# Design review: a minibinder for ribosome hibernation promoting factor

A phenylalanine stands out from a helix of ribosome hibernation promoting factor from a Rhodocyclaceae bacterium, offering an aromatic surface among arginines and other polar residues.

Target sequence: MQVRIQAHDFDLTPALRDHVTQRVRFAMTRYRDHVHRVDVRLSDENGPRGGVDKRCRLHLRVGGLPDIVVDDTELDLYAAVTRSAERAERALGRQIRRSRSTPSQRLRDWPTETEAGTAEHA

Starting minibinder, 68 residues: QDLYDDLKAFFRNLRNERARRAAFRRFMRKVAAGDAEAREALRRVDELSVEEQLSIGLRVFNRVQDAQ

Structure prediction before any mutation:
Amino acid sequence: MQVRIQAHDFDLTPALRDHVTQRVRFAMTRYRDHVHRVDVRLSDENGPRGGVDKRCRLHLRVGGLPDIVVDDTELDLYAAVTRSAERAERALGRQIRRSRSTPSQRLRDWPTETEAGTAEHA
Amino acid sequence: QDLYDDLKAFFRNLRNERARRAAFRRFMRKVAAGDAEAREALRRVDELSVEEQLSIGLRVFNRVQDAQ
């Protein structure tokens, strides 16, 4: 799994780059054989005037499955990375489970619009 | 799996100092025999900032996973 990081509007120190890389690798642990690449984009949305202003976008390239894109904006960068990584893990887990089994075998009668509205209609 | 769950517990408890430190100690003790950074972190747990605990925890976890 490759992790690439770009920072916009602030300095990405080697120490910060290493920390974000390790955090993303940790978040993807359960599915690391499925994920080929994670592109991380970090930015400061509101600059000197902002409140909730640190954004993290993750773009996952998943083997044999559609890409996953999530983002999160928080008061601090660590929180943005943590939250987006957790969202990406959950989205990835759902996508992998769907790809392994017949969609109609989900428990609890979840709505079927996911099955009817998936990319296969495209 | 139990190492992953231990580090997740650490992340869930960032605002709870007692639970955070307990999770960190539990994780590091499981790997200390084979990891020098983990042994050092365990000795210095009261001196480490939250940011240092996070960085060390992640680094140690990923190293252990890579060695699998």
């Amino acid at each position: 799994m490759q992790v690439r990081i770009q920072a916009h509007d602030f300095d990405l120190t080697p120490a910060l780059r290493d920390h974000v890389t390790q955090r993303v690798r940790f978040a993807m642990t359960r599915y690391r054989d499925h994920v080929h690449r994670v592109d991380v984009r970090l930015s400061d949305e509101n600059g000197p005037r902002g409140g909730v202003d640190k954004r993290c976008r993750l773009h996952l390239r998943v083997g044999g499955l559609p890409d996953i894109v999530v983002d999160d904006t928080e008061l601090d960068l660590y929180a943005a990375v943590t939250r987006s990584a957790e969202r990406a893990e959950r989205a990835l887990g759902r996508q992998i489970r769907r790809s392994r089994s017949t969609p109609s075998q989900r428990l609890r009668d979840w709505p079927t619009e996911t099955e009817a509205g998936t990319a296969e209609h495209a | 799996q139990d190492l992953y769950d231990d580090l997740k517990a650490f992340f869930r408890n960032l605002r709870n100092e007692r639970a955070r430190r307990a999770a960190f100690r539990r994780f590091m003790r499981k790997v200390a025999a084979g990891d020098a950074e983990a042994r050092e972190a365990l000795r210095r747990v009261d001196e480490l900032s939250v940011e240092e605990q996070l960085s060390i925890g992640l680094r140690v976890f990923n190293r252990v996973q890579d060695a699998q």

That phenylalanine is target F26. The starting binder surrounds it with Y4, L7, K8 and F11 from helix 1, and L58 and F61 from helix 4. All structures here are modelled, and each effect on binding comes from a computed interface score rather than a measurement. Substitutions are always in the binder and are made on the incumbent, the best design so far.

## 1. Positions 54 and 62

L to S at position 54 with N to F at position 62 ranks far worse than the start. Both sit on helix 4, where L54 grazes target H19, while N62 hydrogen-bonds to target Q22 and lies against R25. Serine offers less nonpolar surface and phenylalanine cannot make those hydrogen bonds, but without a reliable pose neither can be blamed.

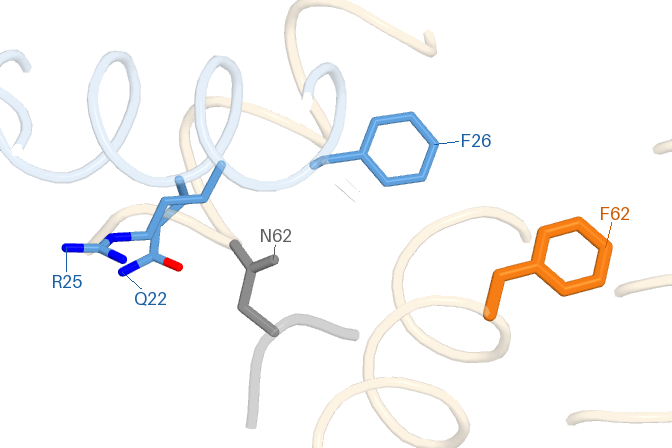
N to F at position 62, overlaid on the incumbent's pose, with the old side chain gray, the new one orange and target Q22, R25 and F26 blue. Throughout, dashed lines are the polar contacts of just the one model drawn; the text goes by what most predictions agree on, which may be fewer bonds.

## 2. Positions 54 and 58

With L to M at position 54 and L to A at position 58, predicted affinity is far lower. L58 rests against target Q22, R23 and F26. Alanine probably leaves a hollow there, although the variant cannot be placed with confidence and methionine may contribute.

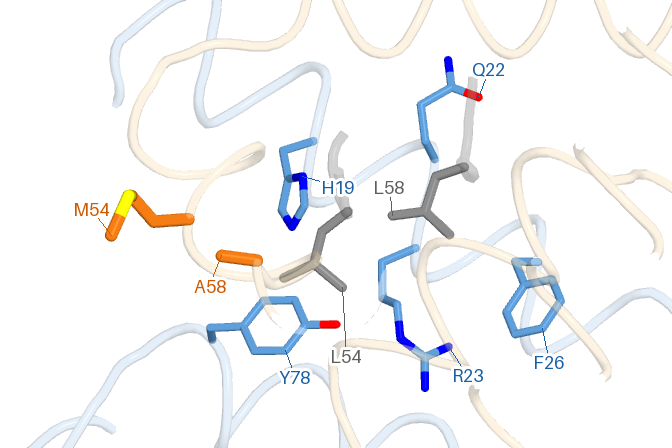
L to A at position 58 and L to M at position 54, overlaid near target H19, Q22, R23, F26 and Y78.

## 3. Positions 54 and 65

Combining L to D at position 54 with Q to Y at position 65 is predicted to impair binding severely. The original residues only brush the target, L54 at H19 and Q65 at T29 and R32. Such light contacts do not explain why no dependable pose emerges; aspartate's poor fit to a helix might.

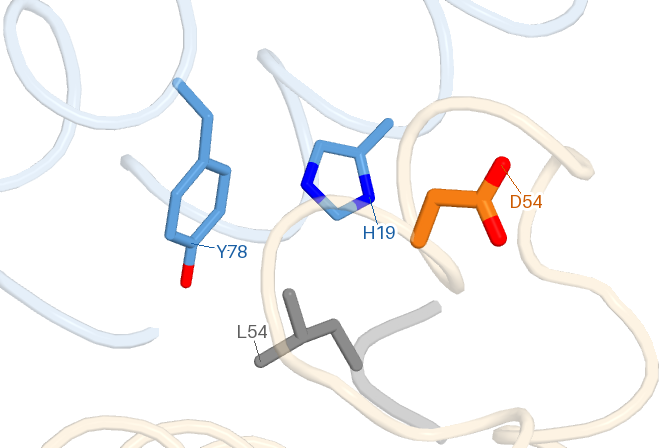
L to D at position 54, superimposed beside target H19 and Y78.

## 4. Positions 58 and 65

L to Q at position 58 plus Q to H at position 65 is far inferior by the score. The binding mode becomes uncertain. Glutamine puts a polar amide where leucine meets target F26, so this design and design 2 both suggest a need for hydrophobic bulk at position 58.

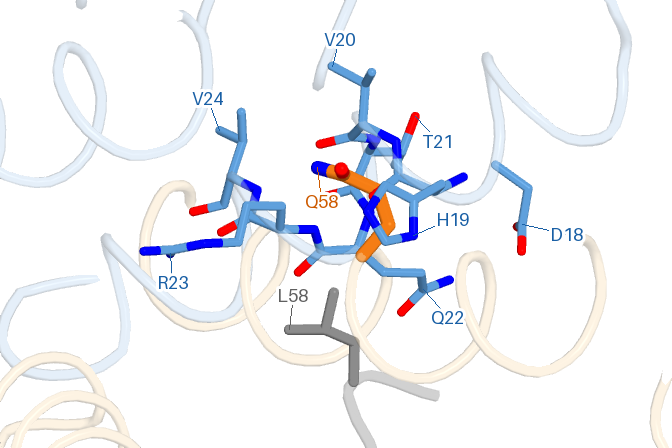
L to Q at position 58, overlaid against target residues D18 through V24.

## 5. Positions 14 and 54

This design carries L to F at position 14 and L to V at position 54, and ranks far worse. Binder L14, in a loop, has no persistent target contact, and L54 only skims target H19. The contacts leave the loss of a trustworthy pose unexplained, though branched valine generally suits helices less well than leucine.

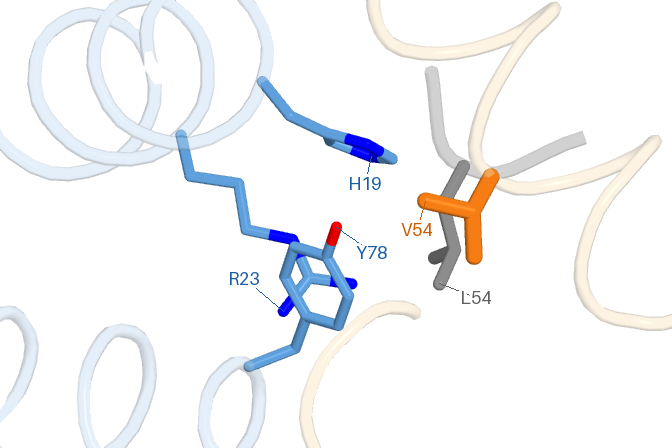
L to V at position 54, with target H19, R23 and Y78.

## 6. Positions 7 and 61

L to F at position 7 and F to W at position 61 give much lower predicted affinity. Both original side chains touch target F26, and F61 also reaches target T29. Larger rings may crowd this cluster, but the modelled complex is too uncertain to show it.

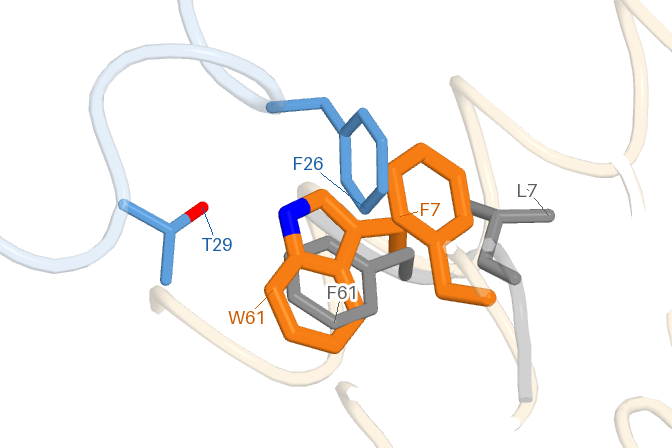
F to W at position 61 and L to F at position 7, superimposed near target F26 and T29.

## 7. Positions 1 and 54

Q to W at position 1, paired with L to M at position 54, is predicted to impair binding greatly. Q1 makes no lasting target contact, and methionine is a mild replacement for a leucine at the fringe of target H19. Nothing in these contacts accounts for the lack of a credible pose.

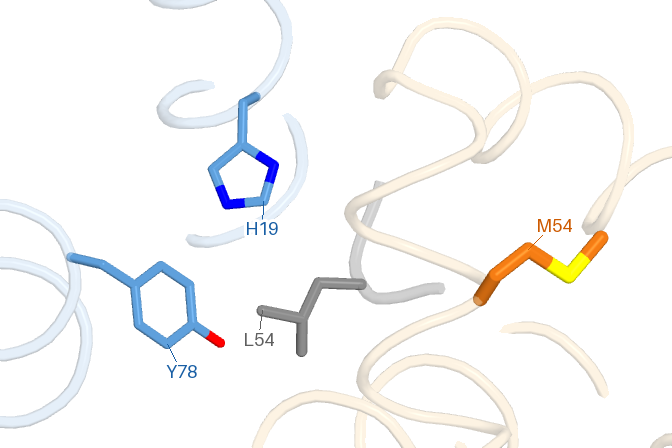
L to M at position 54, overlaid beside target H19 and Y78.

## 8. Positions 11 and 61

After F to Y at position 11 and F to R at position 61, the design ranks far worse. F11 lies against target R23 and F26, and F61 against target F26 and T29. No reliable placement is found. A hydroxyl and a positive charge may be costly to bury here, the latter especially among the target's arginines.

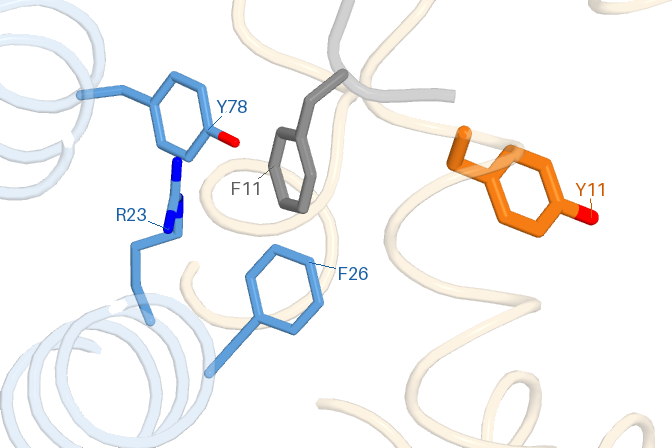
F to Y at position 11, superimposed near target R23, F26 and Y78.

## 9. Positions 4 and 62

Y to E at position 4 with N to R at position 62 is markedly inferior by the score. Y4 covers target F26, T29 and R30 and hydrogen-bonds to E89. Glutamate could repel target E89, and arginine could repel target R25, though the new contacts cannot be established.

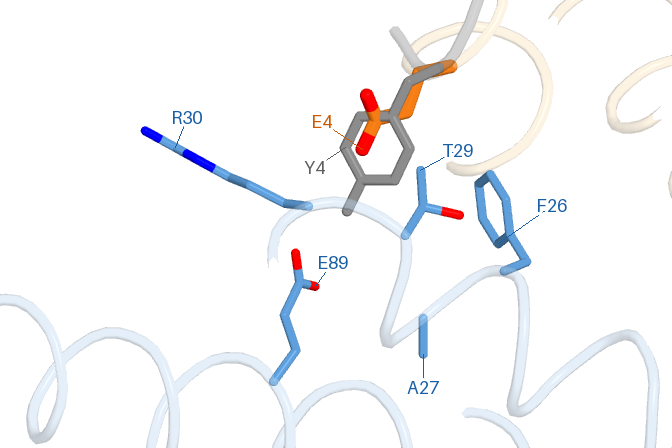
Y to E at position 4, with target F26, A27, T29, R30 and E89.

## 10. Positions 1 and 4

For Q to E at position 1 and Y to H at position 4, predicted affinity is lower. Position 1 still has no stable target contact. H4 keeps the packing with target F26 and T29 and hydrogen-bonds to the F26 backbone, but loses tyrosine's contacts with target R30 and E89. Histidine's shorter reach is the likelier cause.

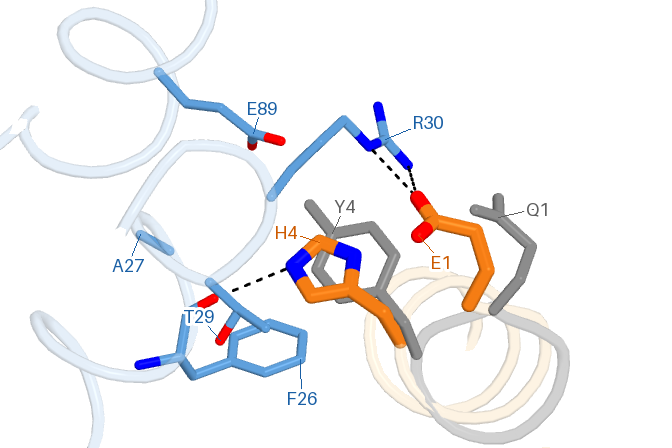
Y to H at position 4 and Q to E at position 1, with target F26, A27, T29, R30 and E89.

## 11. Positions 7 and 14

L to F at position 7 together with L to F at position 14 ranks far worse, leaving the start as incumbent. Rings replace a leucine touching target F26 and another in the loop, and no convincing pose results. Excess bulk is a plausible reason, but neither substitution is tested alone.

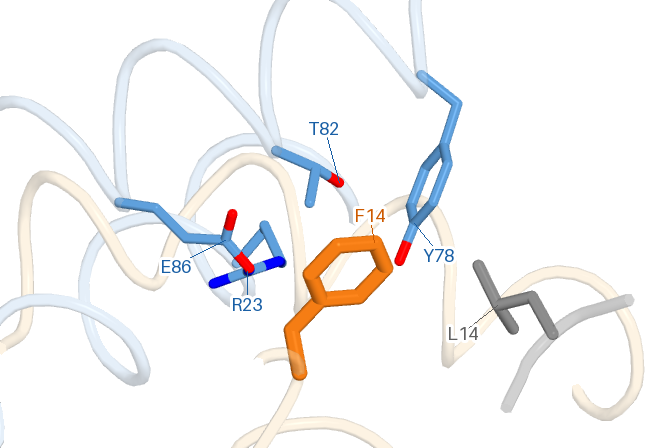
L to F at position 14, overlaid near target R23, Y78, T82 and E86.

## 12. Positions 51 and 62

E to Q at position 51 with N to F at position 62 is predicted to improve binding greatly, and both pass into the new incumbent. Q51, on helix 4, settles against target Y78, whereas glutamate has no steady partner. F62 trades asparagine's hydrogen bonds for packing across target Q22, R25 and F26.

Elsewhere, binder F11 and L14 reach target T82 and binder R15 forms a salt bridge with target E74, while F61 loses target T29. Fuller enclosure of F26 and a broader footprint probably explain the gain. F62 also appears in design 1, so its value seems to depend on context.

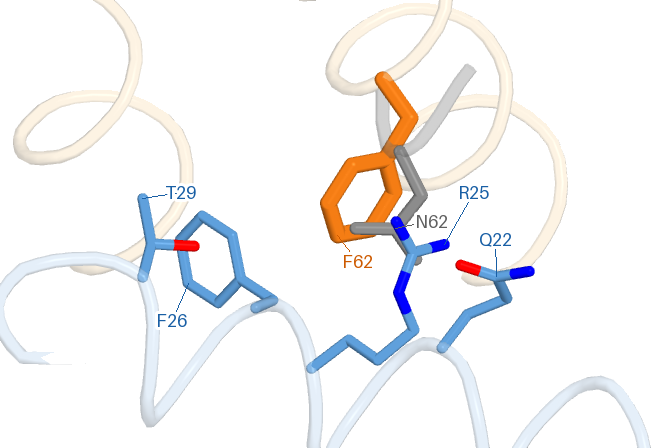
N to F at position 62, with target Q22, R25, F26 and T29.

## 13. Positions 34 and 54

With G to L at position 34 and L to S at position 54, the design is superior by the score and becomes the incumbent. L54, by now resting on target H19 and Y78, gives way to a serine that only grazes H19. Position 34, in helix 2, has no sustained target contact before or after. The contacts do not explain the gain; replacing flexible glycine may steady the binder's fold.

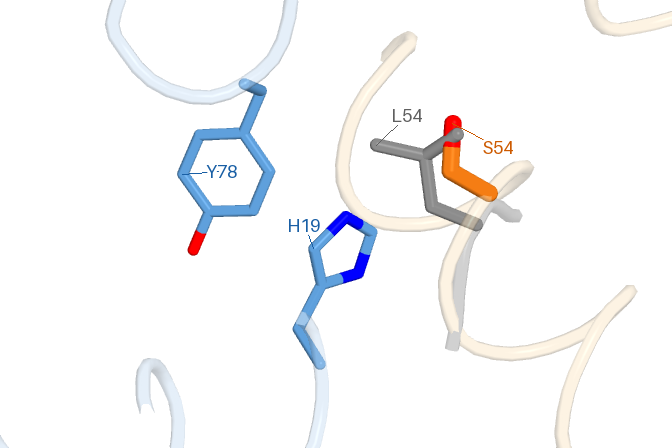
L to S at position 54, with target H19 and Y78.

## 14. Positions 51 and 62

Q to E at position 51 and F to N at position 62 restore the starting residues, and the design ranks worse. N62 regains its hydrogen bonds to target Q22, F61 returns to target T29, and binder D66 pairs with target R25. However, the contacts that design 12 adds at target Y78, T82 and E74 disappear. This supports Q51 and F62 as a pair without separating them.

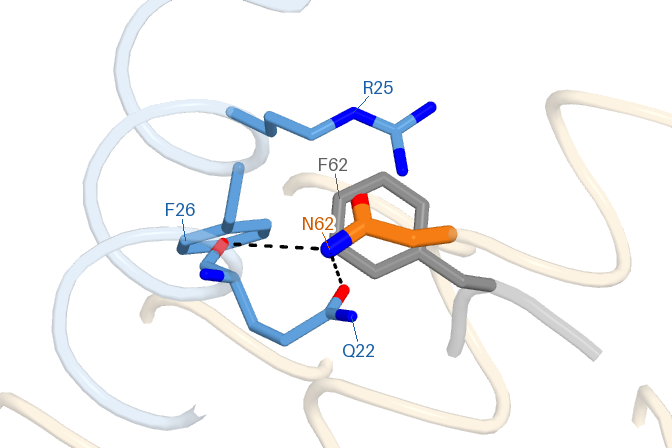
F to N at position 62, with target Q22, R25 and F26.

## 15. Positions 11 and 12

F to V at position 11 plus R to N at position 12, both in helix 1, lowers predicted affinity. Valine holds target F26 but misses R23 and T82, and binder R15 loses its salt bridge to target E74. Where R12 merely brushes target E86, N12 packs against it and hydrogen-bonds to target R23 and R83. Binder L14 also gains target A79 and R83. These additions apparently cannot make up for the lost ring and charge pair.

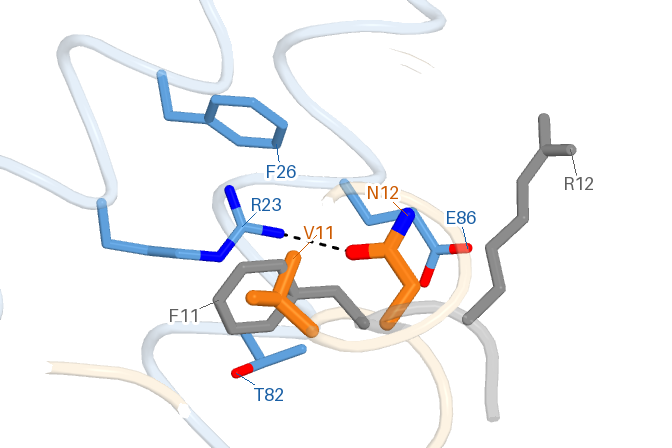
F to V at position 11 and R to N at position 12, with target R23, F26, T82 and E86.

## 16. Positions 7 and 61

L to F at position 7 with F to S at position 61 is predicted to impair binding sharply. Both original residues flank target F26, and the variant has no dependable pose. A ring added on helix 1 seemingly cannot replace one removed from helix 4, and may itself fit poorly.

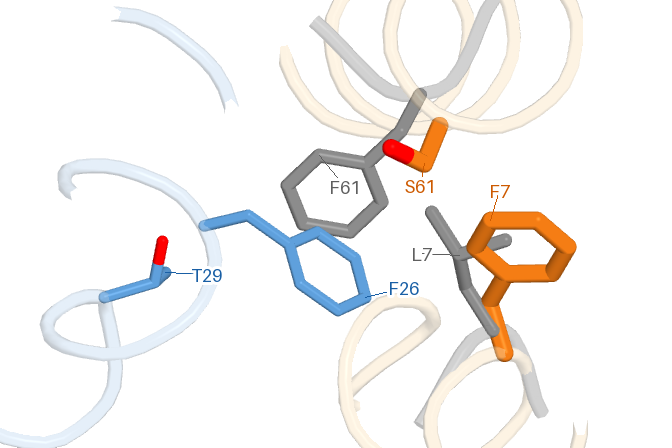
F to S at position 61 and L to F at position 7, with target F26 and T29.

## 17. Positions 34 and 50

The design with L to G at position 34 and V to A at position 50 ranks far worse. Neither L34 nor V50, on helix 4, consistently touches the target, yet the pose becomes unreliable, which suggests an effect within the binder. Every design combining G34 with a replacement for L54 fares this badly, so S54 may depend on L34.

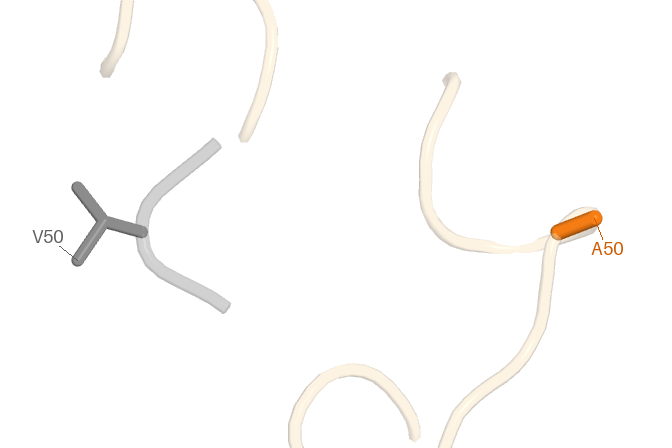
V to A at position 50, overlaid on the incumbent's pose, with no target residue near enough to draw.

## 18. Positions 11 and 65

F to R at position 11 and Q to M at position 65 make predicted affinity far lower. F11 spans target R23, F26 and T82, whereas Q65 only skims target T29. The new contacts are uncertain, but exchanging a ring for a positive charge beside target R23 is the more probable cause.

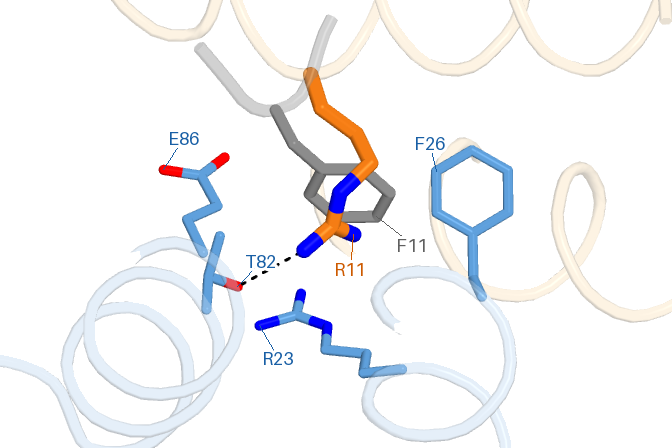
F to R at position 11, with target R23, F26, T82 and E86.

## What this target wants from a binder

Design 13 is the best overall, ranking far better than the start and having a confidently predicted interface. It carries G to L at position 34, E to Q at position 51, L to S at position 54 and N to F at position 62.

Final sequence: QDLYDDLKAFFRNLRNERARRAAFRRFMRKVAALDAEAREALRRVDELSVQEQSSIGLRVFFRVQDAQ

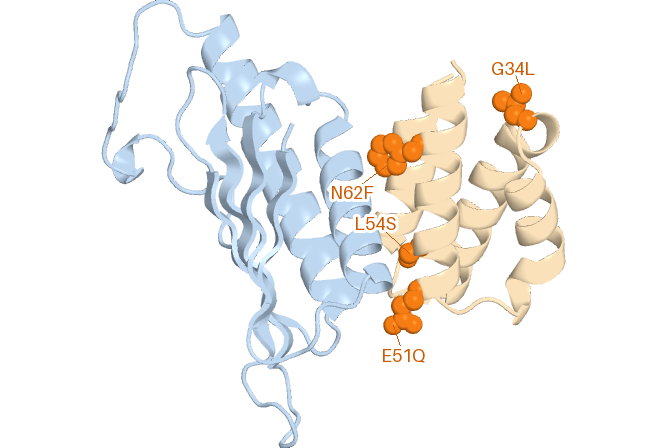
The whole final complex, with the target pale blue, the binder pale orange and side chains that differ from the start as orange spheres.

The predictions favor a hydrophobic enclosure for target F26, built from binder leucines at positions 7 and 58 and phenylalanines at 11, 61 and 62. Tyrosine suits position 4, where it adds packing and hydrogen-bonds to target E89 and the A27 backbone.

Around that core, the favored design has complementary charges: binder D5 with target R30, binder K8 with target E89, and binder R15 with target E74. Neutral Q51 and nonpolar L14 extend the binder's footprint to target Y78 and T82, respectively. Its L34 and V50 seem worth keeping despite lacking steady target contacts, particularly alongside S54.

The predictions disfavor small, polar or charged replacements for the hydrophobic residues around target F26, and extra bulk at binder positions 7, 14 and 61. Because every substitution is tested in a pair, these preferences for single positions remain inferences.